The only tryptophan in the target, a bacterial DUF177 domain-containing protein, lies at one end of the site, beside an arginine and a lysine. From there the site runs across hydrophobic residues and exposed backbone to several acidic side chains.

Target sequence: MMNKFEFDINEIGENGLHIKSEQAPDFLNDISNSLFCVENIKFNSNLFIDANIYKDQKQIVLNGSLSLKYVSPCSRCLTDVNLQINPELNLILVPNNEDVFEFENDTVVSSYSGSTIDITDYLSEMVSVSFPAKILCDQDCKGLCSDCGVDLNMDSCNCKENWISPDFAVLKNYKN

The starting design, an 80-residue minibinder: DIDKILDALANGKDIKKAADKLGDEVFEKAGPGRAKEQKLEFASSVLKLAKRAKKLSPSMRKIVRKQLKELVEENREILF

Backbone model:
Amino acid sequence: MMNKFEFDINEIGENGLHIKSEQAPDFLNDISNSLFCVENIKFNSNLFIDANIYKDQKQIVLNGSLSLKYVSPCSRCLTDVNLQINPELNLILVPNNEDVFEFENDTVVSSYSGSTIDITDYLSEMVSVSFPAKILCDQDCKGLCSDCGVDLNMDSCNCKENWISPDFAVLKNYKN
Amino acid sequence: DIDKILDALANGKDIKKAADKLGDEVFEKAGPGRAKEQKLEFASSVLKLAKRAKKLSPSMRKIVRKQLKELVEENREILF
């Protein structure tokens, strides 16, 4: 499924390798369940990737960006919100276990072995970390009543409970 | 003190306990005028980020630690 994100090191010429790819987001399904924002993320676009890959001695350097549109429920009232992520991609692959060095910036360092490079896991993880932890349909969203479930943006109730985050209720069953 | 909590969260260790402690630290300094609901929403966001970190490769966890730190600073600014 993700063979477009697998390449041979020898495909990286002196001027590098440019990847401009559009890919169905199906490979992200397992990741969407782990994002904690919502379980019901709906992708509204393919995954667009625009990256340059080059060799610097034995290191493989990838720089670029990805883009993905999605729909996710508001963290307070569960109304669907249209959103987009556009993270920068910065990856350095070093020969297996030779140069373990960490950057202070967002550059990710990983290792490779052999001549086949697969960046699918890096891409999947970059998508995962790019989803926001809290999504609001409006900055002043009042949310749902914790007792009766009424949308406090549209109605009122005589319950004494204040708003509670639906996301927190979902996370109550999280195991450490 | 906060740095230790952030490290525990980014490494996926004792997530619920660490998230509760972080909420107490952030909202205690904001004073007693803050609604219980804001503290719970903050804790929910922290738990989502910590669960995300638990499922990521070690090289990615620094990104989540940065996200947790930004979330803390964001909530301090709103409260002050």
């Amino acid at each position: 499924m993700m063979n477009k994100f697998e390449f041979d090191i020898n495909e990286i010429g002196e001027n590098g390798l440019h990847i401009k790819s559009e890919q169905a987001p199906d490979f992200l399904n397992d990741i969407s369940n782990s994002l904690f924002c919502v379980e019901n993320i709906k992708f509204n676009s393919n995954l667009f990737i625009d990256a340059n890959i080059y060799k610097d001695q034995k290191q493989i350097v990838l720089n670029g960006s990805l883009s993905l549109k999605y729909v996710s429920p508001c963290s307070r009232c569960l109304t669907d919100v249209n959103l987009q992520i556009n993270p920068e991609l910065n990856l350095i692959l070093v020969p297996n276990n030779e140069d373990v060095f960490e950057f202070e910036n967002d550059t990710v360092v990983s290792s490779y072995s052999g001549s086949t490079i697969d960046i699918t896991d890096y891409l999947s993880e970059m998508v995962s970390v790019s989803f926001p932890a809290k999504i609001l349909c409006d900055q002043d969203c009042k949310g749902l009543c914790s007792d009766c479930g009424v949308d406090l943006n549209m109605d009122s109730c005589n319950c004494k409970e204040n708003w509670i985050s639906p996301d927190f209720a979902v996370l109550k069953n999280y195991k450490n | 003190d906060i740095d230790k909590i952030l490290d525990a969260l980014a490494n996926g260790k004792d997530i619920k306990k660490a998230a509760d402690k972080l909420g107490d630290e952030v909202f205690e300094k904001a004073g007693p005028g803050r609604a219980k609901e804001q503290k719970l929403e903050f804790a929910s966001s922290v738990l989502k980020l910590a669960k995300r970190a638990k499922k990521l490769s070690p090289s990615m966890r620094k990104i989540v630690r940065k996200q947790l730190k930004e979330l803390v600073e964001e909530n301090r600014e709103i409260l002050f």

All structures and outcomes here are computed, not measured. The binder meets the target through helix 3, helix 4 and the loop between them. Each candidate is compared with the reference, the best design so far, and its mutations are kept only if it improves on it. Mutations always refer to the binder.

## Candidate 1

E41Y/M60I/K62S alters three contacts. E41 forms salt bridges with target R76 and K134, M60 lies against target V108, E125, M126 and V129, and K62 hydrogen-bonds to the target backbone at F103, N105 and T107. Swapping these in is predicted to leave a far weaker binder. No reliable pose emerges, plausibly because polar anchors disappear at both ends.

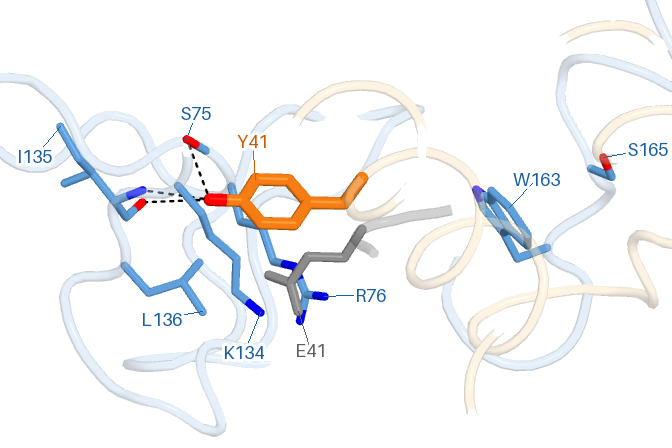
E41Y near target R76, K134 and W163, with the old side chain gray, the new one orange and target residues blue. These views use one predicted model apiece and draw its polar contacts as dashes; a bond that most other predictions lack is treated as absent in the text.

## Candidate 2

In K48M/K54Y/L56R, K48 pairs with target D167 and bonds to the A133 backbone, K54 has no stable contact, and L56 rests on target E125 and V129. The predicted outcome is a large loss of binding. The pose is uncertain, but a charge against V129 may be costly.

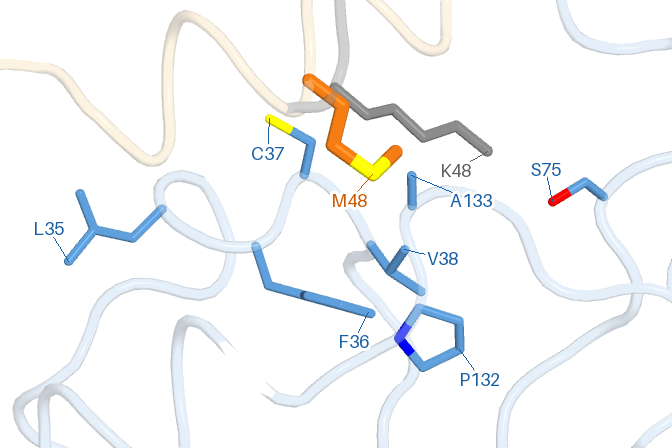
K48M near target F36, C37 and A133.

## Candidate 3

S44N/L47R/K51R changes helix 3, where S44 contacts target F168, while L47 and K51 only graze target L171 and Y174. Relative to the reference, it is predicted to bind about the same. The new residues make no lasting contacts, and the binder shifts away from target W163, suggesting that these contacts are dispensable.

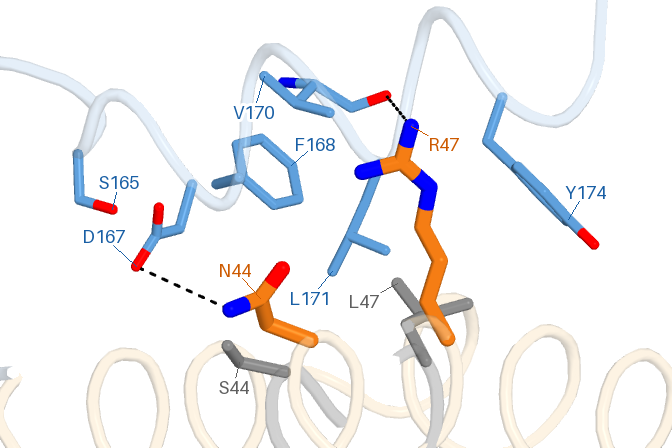
S44N/L47R near target F168, L171 and Y174.

## Candidate 4

L40K/S44N/I63T replaces two residues touching target F168, along with I63, which touches target V129. The modelled result is a weaker binder. T63 still reaches V129, but the pose shifts, losing contacts with target F168, W163 and D167. Since candidate 3 tolerates N44, reduced hydrophobicity at 40 or 63 is the likelier cause.

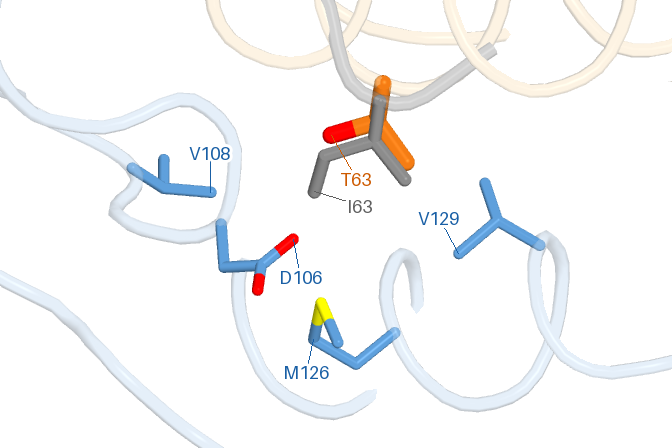
I63T near target M126 and V129.

## Candidate 5

E41K/L56R/M60K puts positive charges at the partner of target R76 and K134 and at two residues covering target V129. The computed outcome is a large loss of binding, with no dependable pose. Repulsion at 41 and buried charge at 56 or 60 could each contribute.

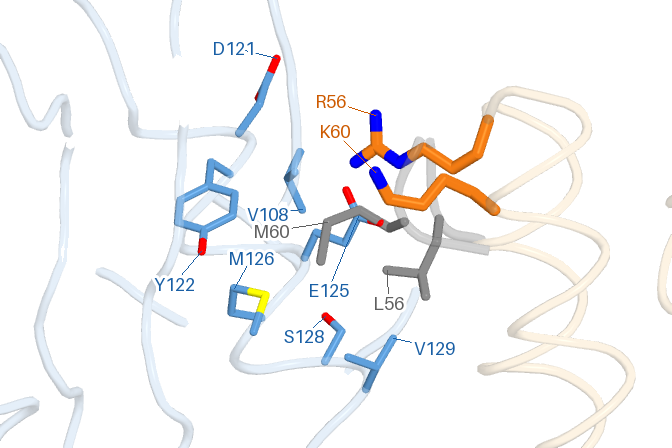
M60K/L56R near target E125, M126 and V129.

## Candidate 6

E41D/S44P/L49D changes the residues facing target R76 and K134, F168, and A133, respectively. Relative to the reference, predicted binding is far worse, and the binder cannot be placed with confidence. Aspartate may be too short at 41, proline may distort helix 3, and D49 replaces nonpolar packing with charge.

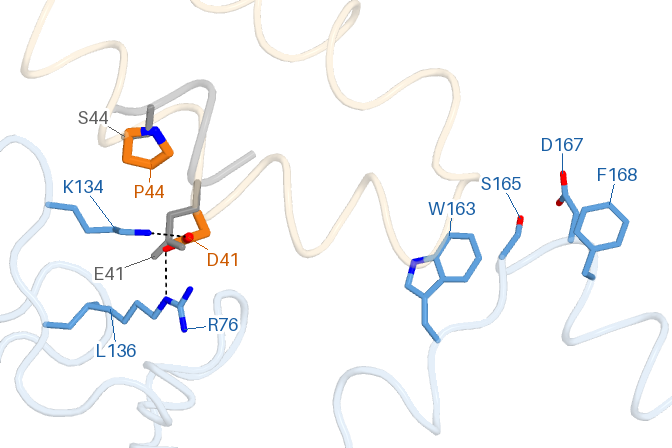
E41D/S44P near target R76, K134 and F168.

## Candidate 7

S44P/K54F/M60E replaces S44 at target F168, the non-contacting K54, and M60 at target E125 and M126. These mutations are expected to leave a much weaker binder. No clear pose forms; the helical proline and an acid beside E125 are both suspects.

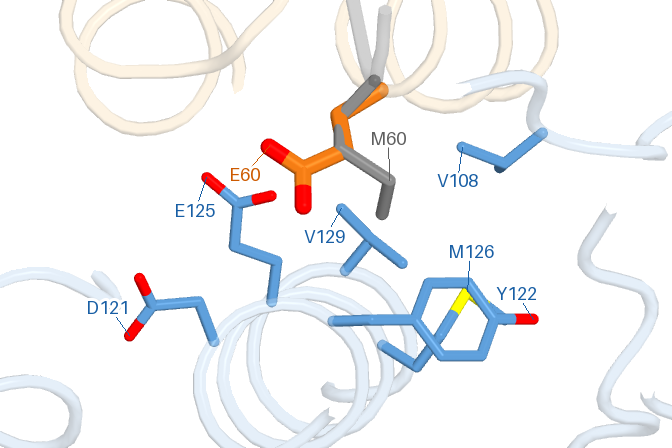
M60E laid onto the reference pose, near target E125, M126 and V129.

## Candidate 8

In R52N/S57D/K66D, R52 bonds to the target backbone at S128, V129 and F131, S57 bonds to target E125, and K66 pairs with target D106. The outcome is a large predicted loss of binding, without a credible pose. Asparagine probably cannot span arginine's backbone partners, and both aspartates would face acids.

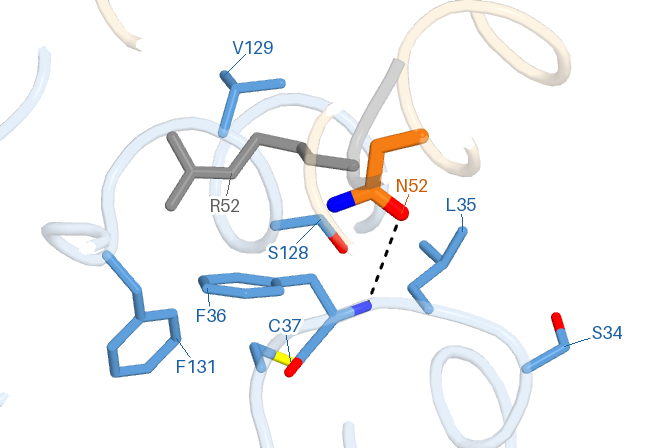
R52N near target S128, V129 and F131.

## Candidate 9

I15R/K48Y/V64A changes I15, which has no stable contact, K48, which touches target C37, A133 and D167, and V64, which brushes target V129. Relative to the reference, modelled binding is about the same. In a shifted pose, Y48 lies against target C37, V38 and A133, so packing may substitute for the lost salt bridge.

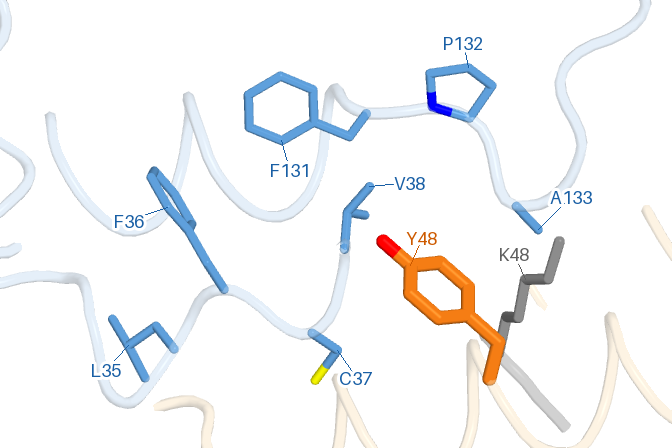
K48Y near target C37, V38 and A133.

## Candidate 10

K48I/S59P/K66R changes the partners of target D167 and D106, plus S59, which skims target V108 and V109. Swapping these in is predicted to give a stronger binder, which becomes the reference.

I48 packs against target F36 and A133, P59 also grazes target S110, and R66 keeps the D106 salt bridge. The pose shifts, bringing binder I63 onto D106 while E41 leaves target W163 and S44 leaves F168. Isoleucine may suit its nonpolar surroundings, and proline may stabilize the start of helix 4, but neither effect is isolated.

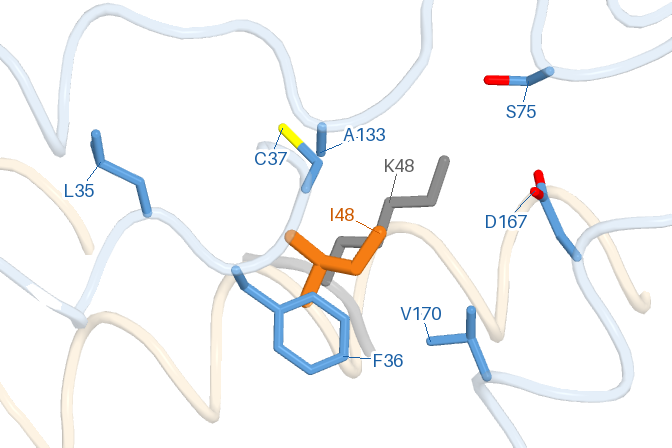
K48I near target F36, C37 and A133.

## Candidate 11

E37G/E41K/I48M replaces E37, now without a stable contact, E41 at target R76 and K134, and I48 at target F36 and A133. The predicted outcome is a large loss of binding. G37 makes no contact, and M48 trades F36 for C37. K41 loses both salt bridges and sits close to R76, making repulsion a likely contributor.

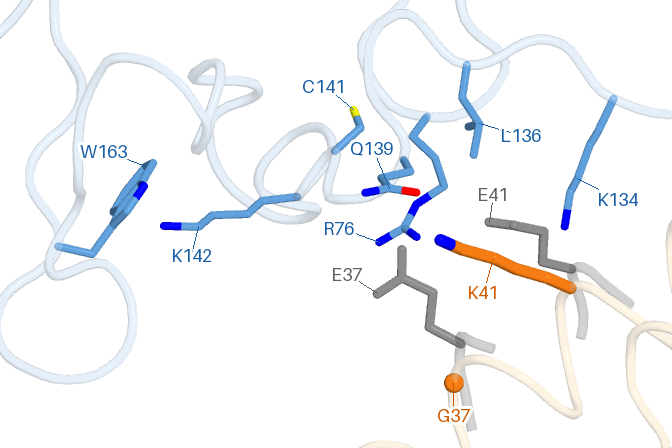
E41K/E37G near target R76, K134 and W163.

## Candidate 12

In S44P/L49M/L56F, S44 currently lacks a stable contact, L49 touches target A133, and L56 touches target E125 and V129. Relative to the reference, it is expected to bind far worse. The pose moves, yet M49 and F56 keep those partners, and F56 adds target S128. The contacts do not explain the loss; proline may disrupt helix 3.

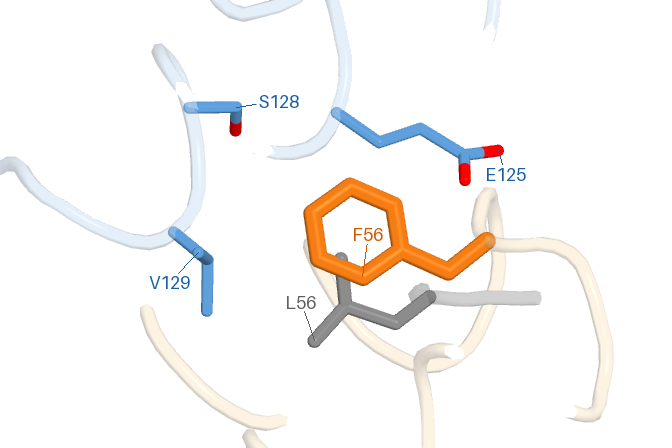
L56F near target E125, S128 and V129.

## Candidate 13

K16Y/E37R/L47Q changes three residues with no steady hold on the target. The mutations are predicted to leave an equally good binder, so they are not kept. R37 bonds to the target's K142 backbone but approaches the like-charged R76, effects that may cancel. Binder I48 also gains target C37.

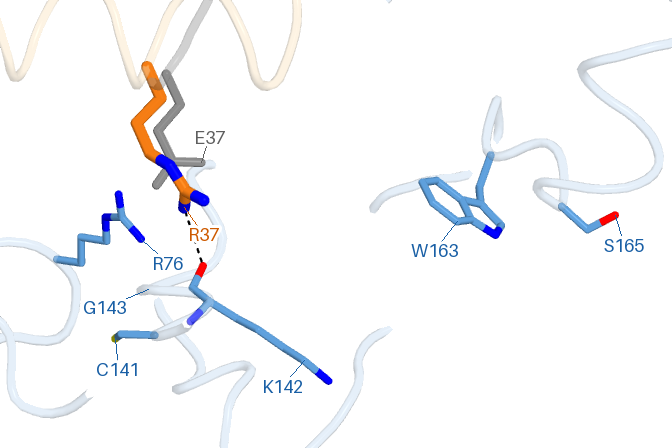
E37R near target R76, K142 and W163.

## Candidate 14

In R34Q/E37Q/P59A, R34 grazes target K142, E37 has no stable partner, and P59 lightly touches target V108, V109 and S110. The computed outcome is a loss of binding. Only faint contacts with K142 and S110 disappear, so the cause may instead be the loss of proline's rigidity.

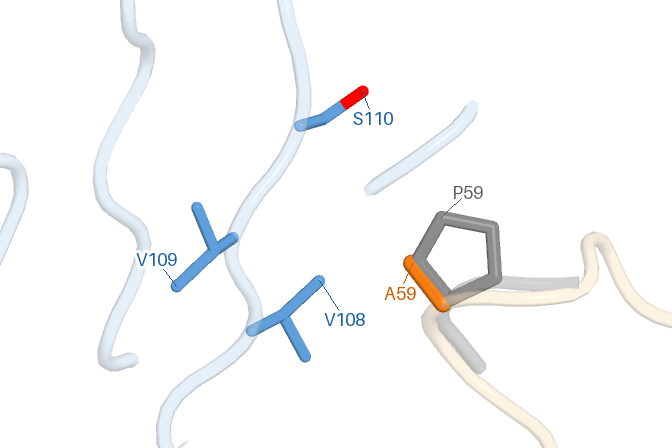
P59A near target V108, V109 and S110.

## Candidate 15

E37Q/A50W/P59F replaces two non-contacting residues and the proline beside target V108 to S110. Relative to the reference, predicted binding is far worse. F59 packs against V108 and S110, Q37 brushes target R76 and K142, and W50 makes no stable contact. Added contact does not account for this; losing the proline or crowding the binder with tryptophan might.

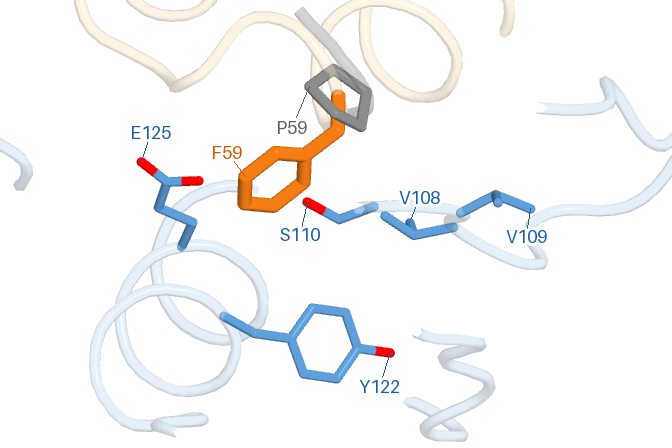
P59F near target V108, V109 and S110.

## Candidate 16

D1G/E37R/M60T changes two residues without stable contacts, plus M60, which lies against target V108, Y122, E125 and M126. Swapping these in is predicted to give a stronger binder, and all three are kept.

The pose shifts: T60 hydrogen-bonds to E125, binder I63 gains M126, and R37 rests on target W163, though still near R76. A small hydroxyl-bearing residue may suit E125 while letting I63 take over the packing. E37R also appears in the neutral candidate 13, which points toward T60 without isolating it.

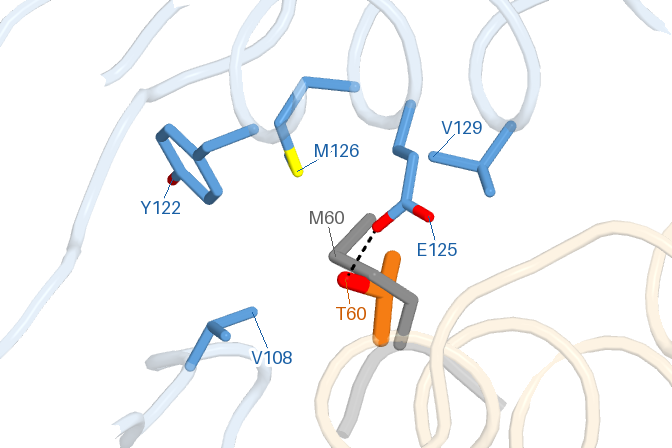
M60T near target E125, M126 and V129.

## Final design

The best design is candidate 16, which carries D1G/E37R/K48I/S59P/M60T/K66R. It is predicted to bind far better than the start, with a confidently modelled interface.

Final sequence: GIDKILDALANGKDIKKAADKLGDEVFEKAGPGRAKRQKLEFASSVLILAKRAKKLSPPTRKIVRRQLKELVEENREILF

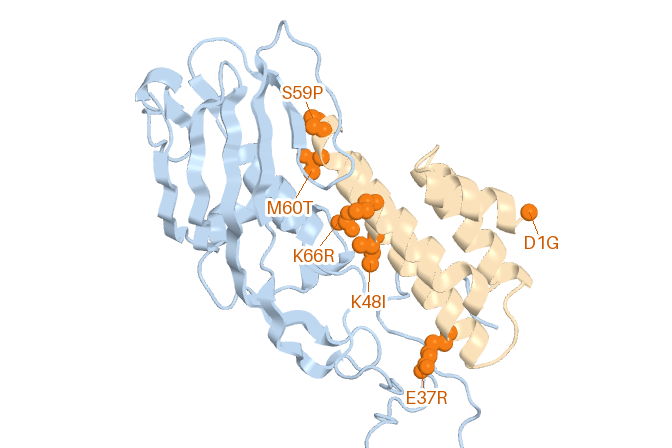
The whole final complex, with the target pale blue, the binder pale orange and side chains that differ from the start as orange spheres.

## What the target wants

Every candidate combines three mutations, so individual preferences remain inferences. On helix 3, the predictions favor glutamate at 41 for target R76 and K134, and arginine at 52 for the target backbone at S128, V129 and F131. Nonpolar L40, I48 and L49 cover target F168, F36 and A133. Positions 47 and 51 tolerate polar replacements.

In the loop and helix 4, they favor L56 and I63 against target V129, hydroxyl groups at 57 and 60 for target E125, and proline at 59. Basic residues at 62, 65 and 66 complement target E102, D106 and the nearby backbone, while Q67 bonds to the V129 backbone.

The predictions argue against replacing E41, proline at 44, charge at 49, 56 or 60, and acids facing target E125 or D106. Larger side chains at 56 and 59 add contacts, but appear only in candidates predicted to bind far worse.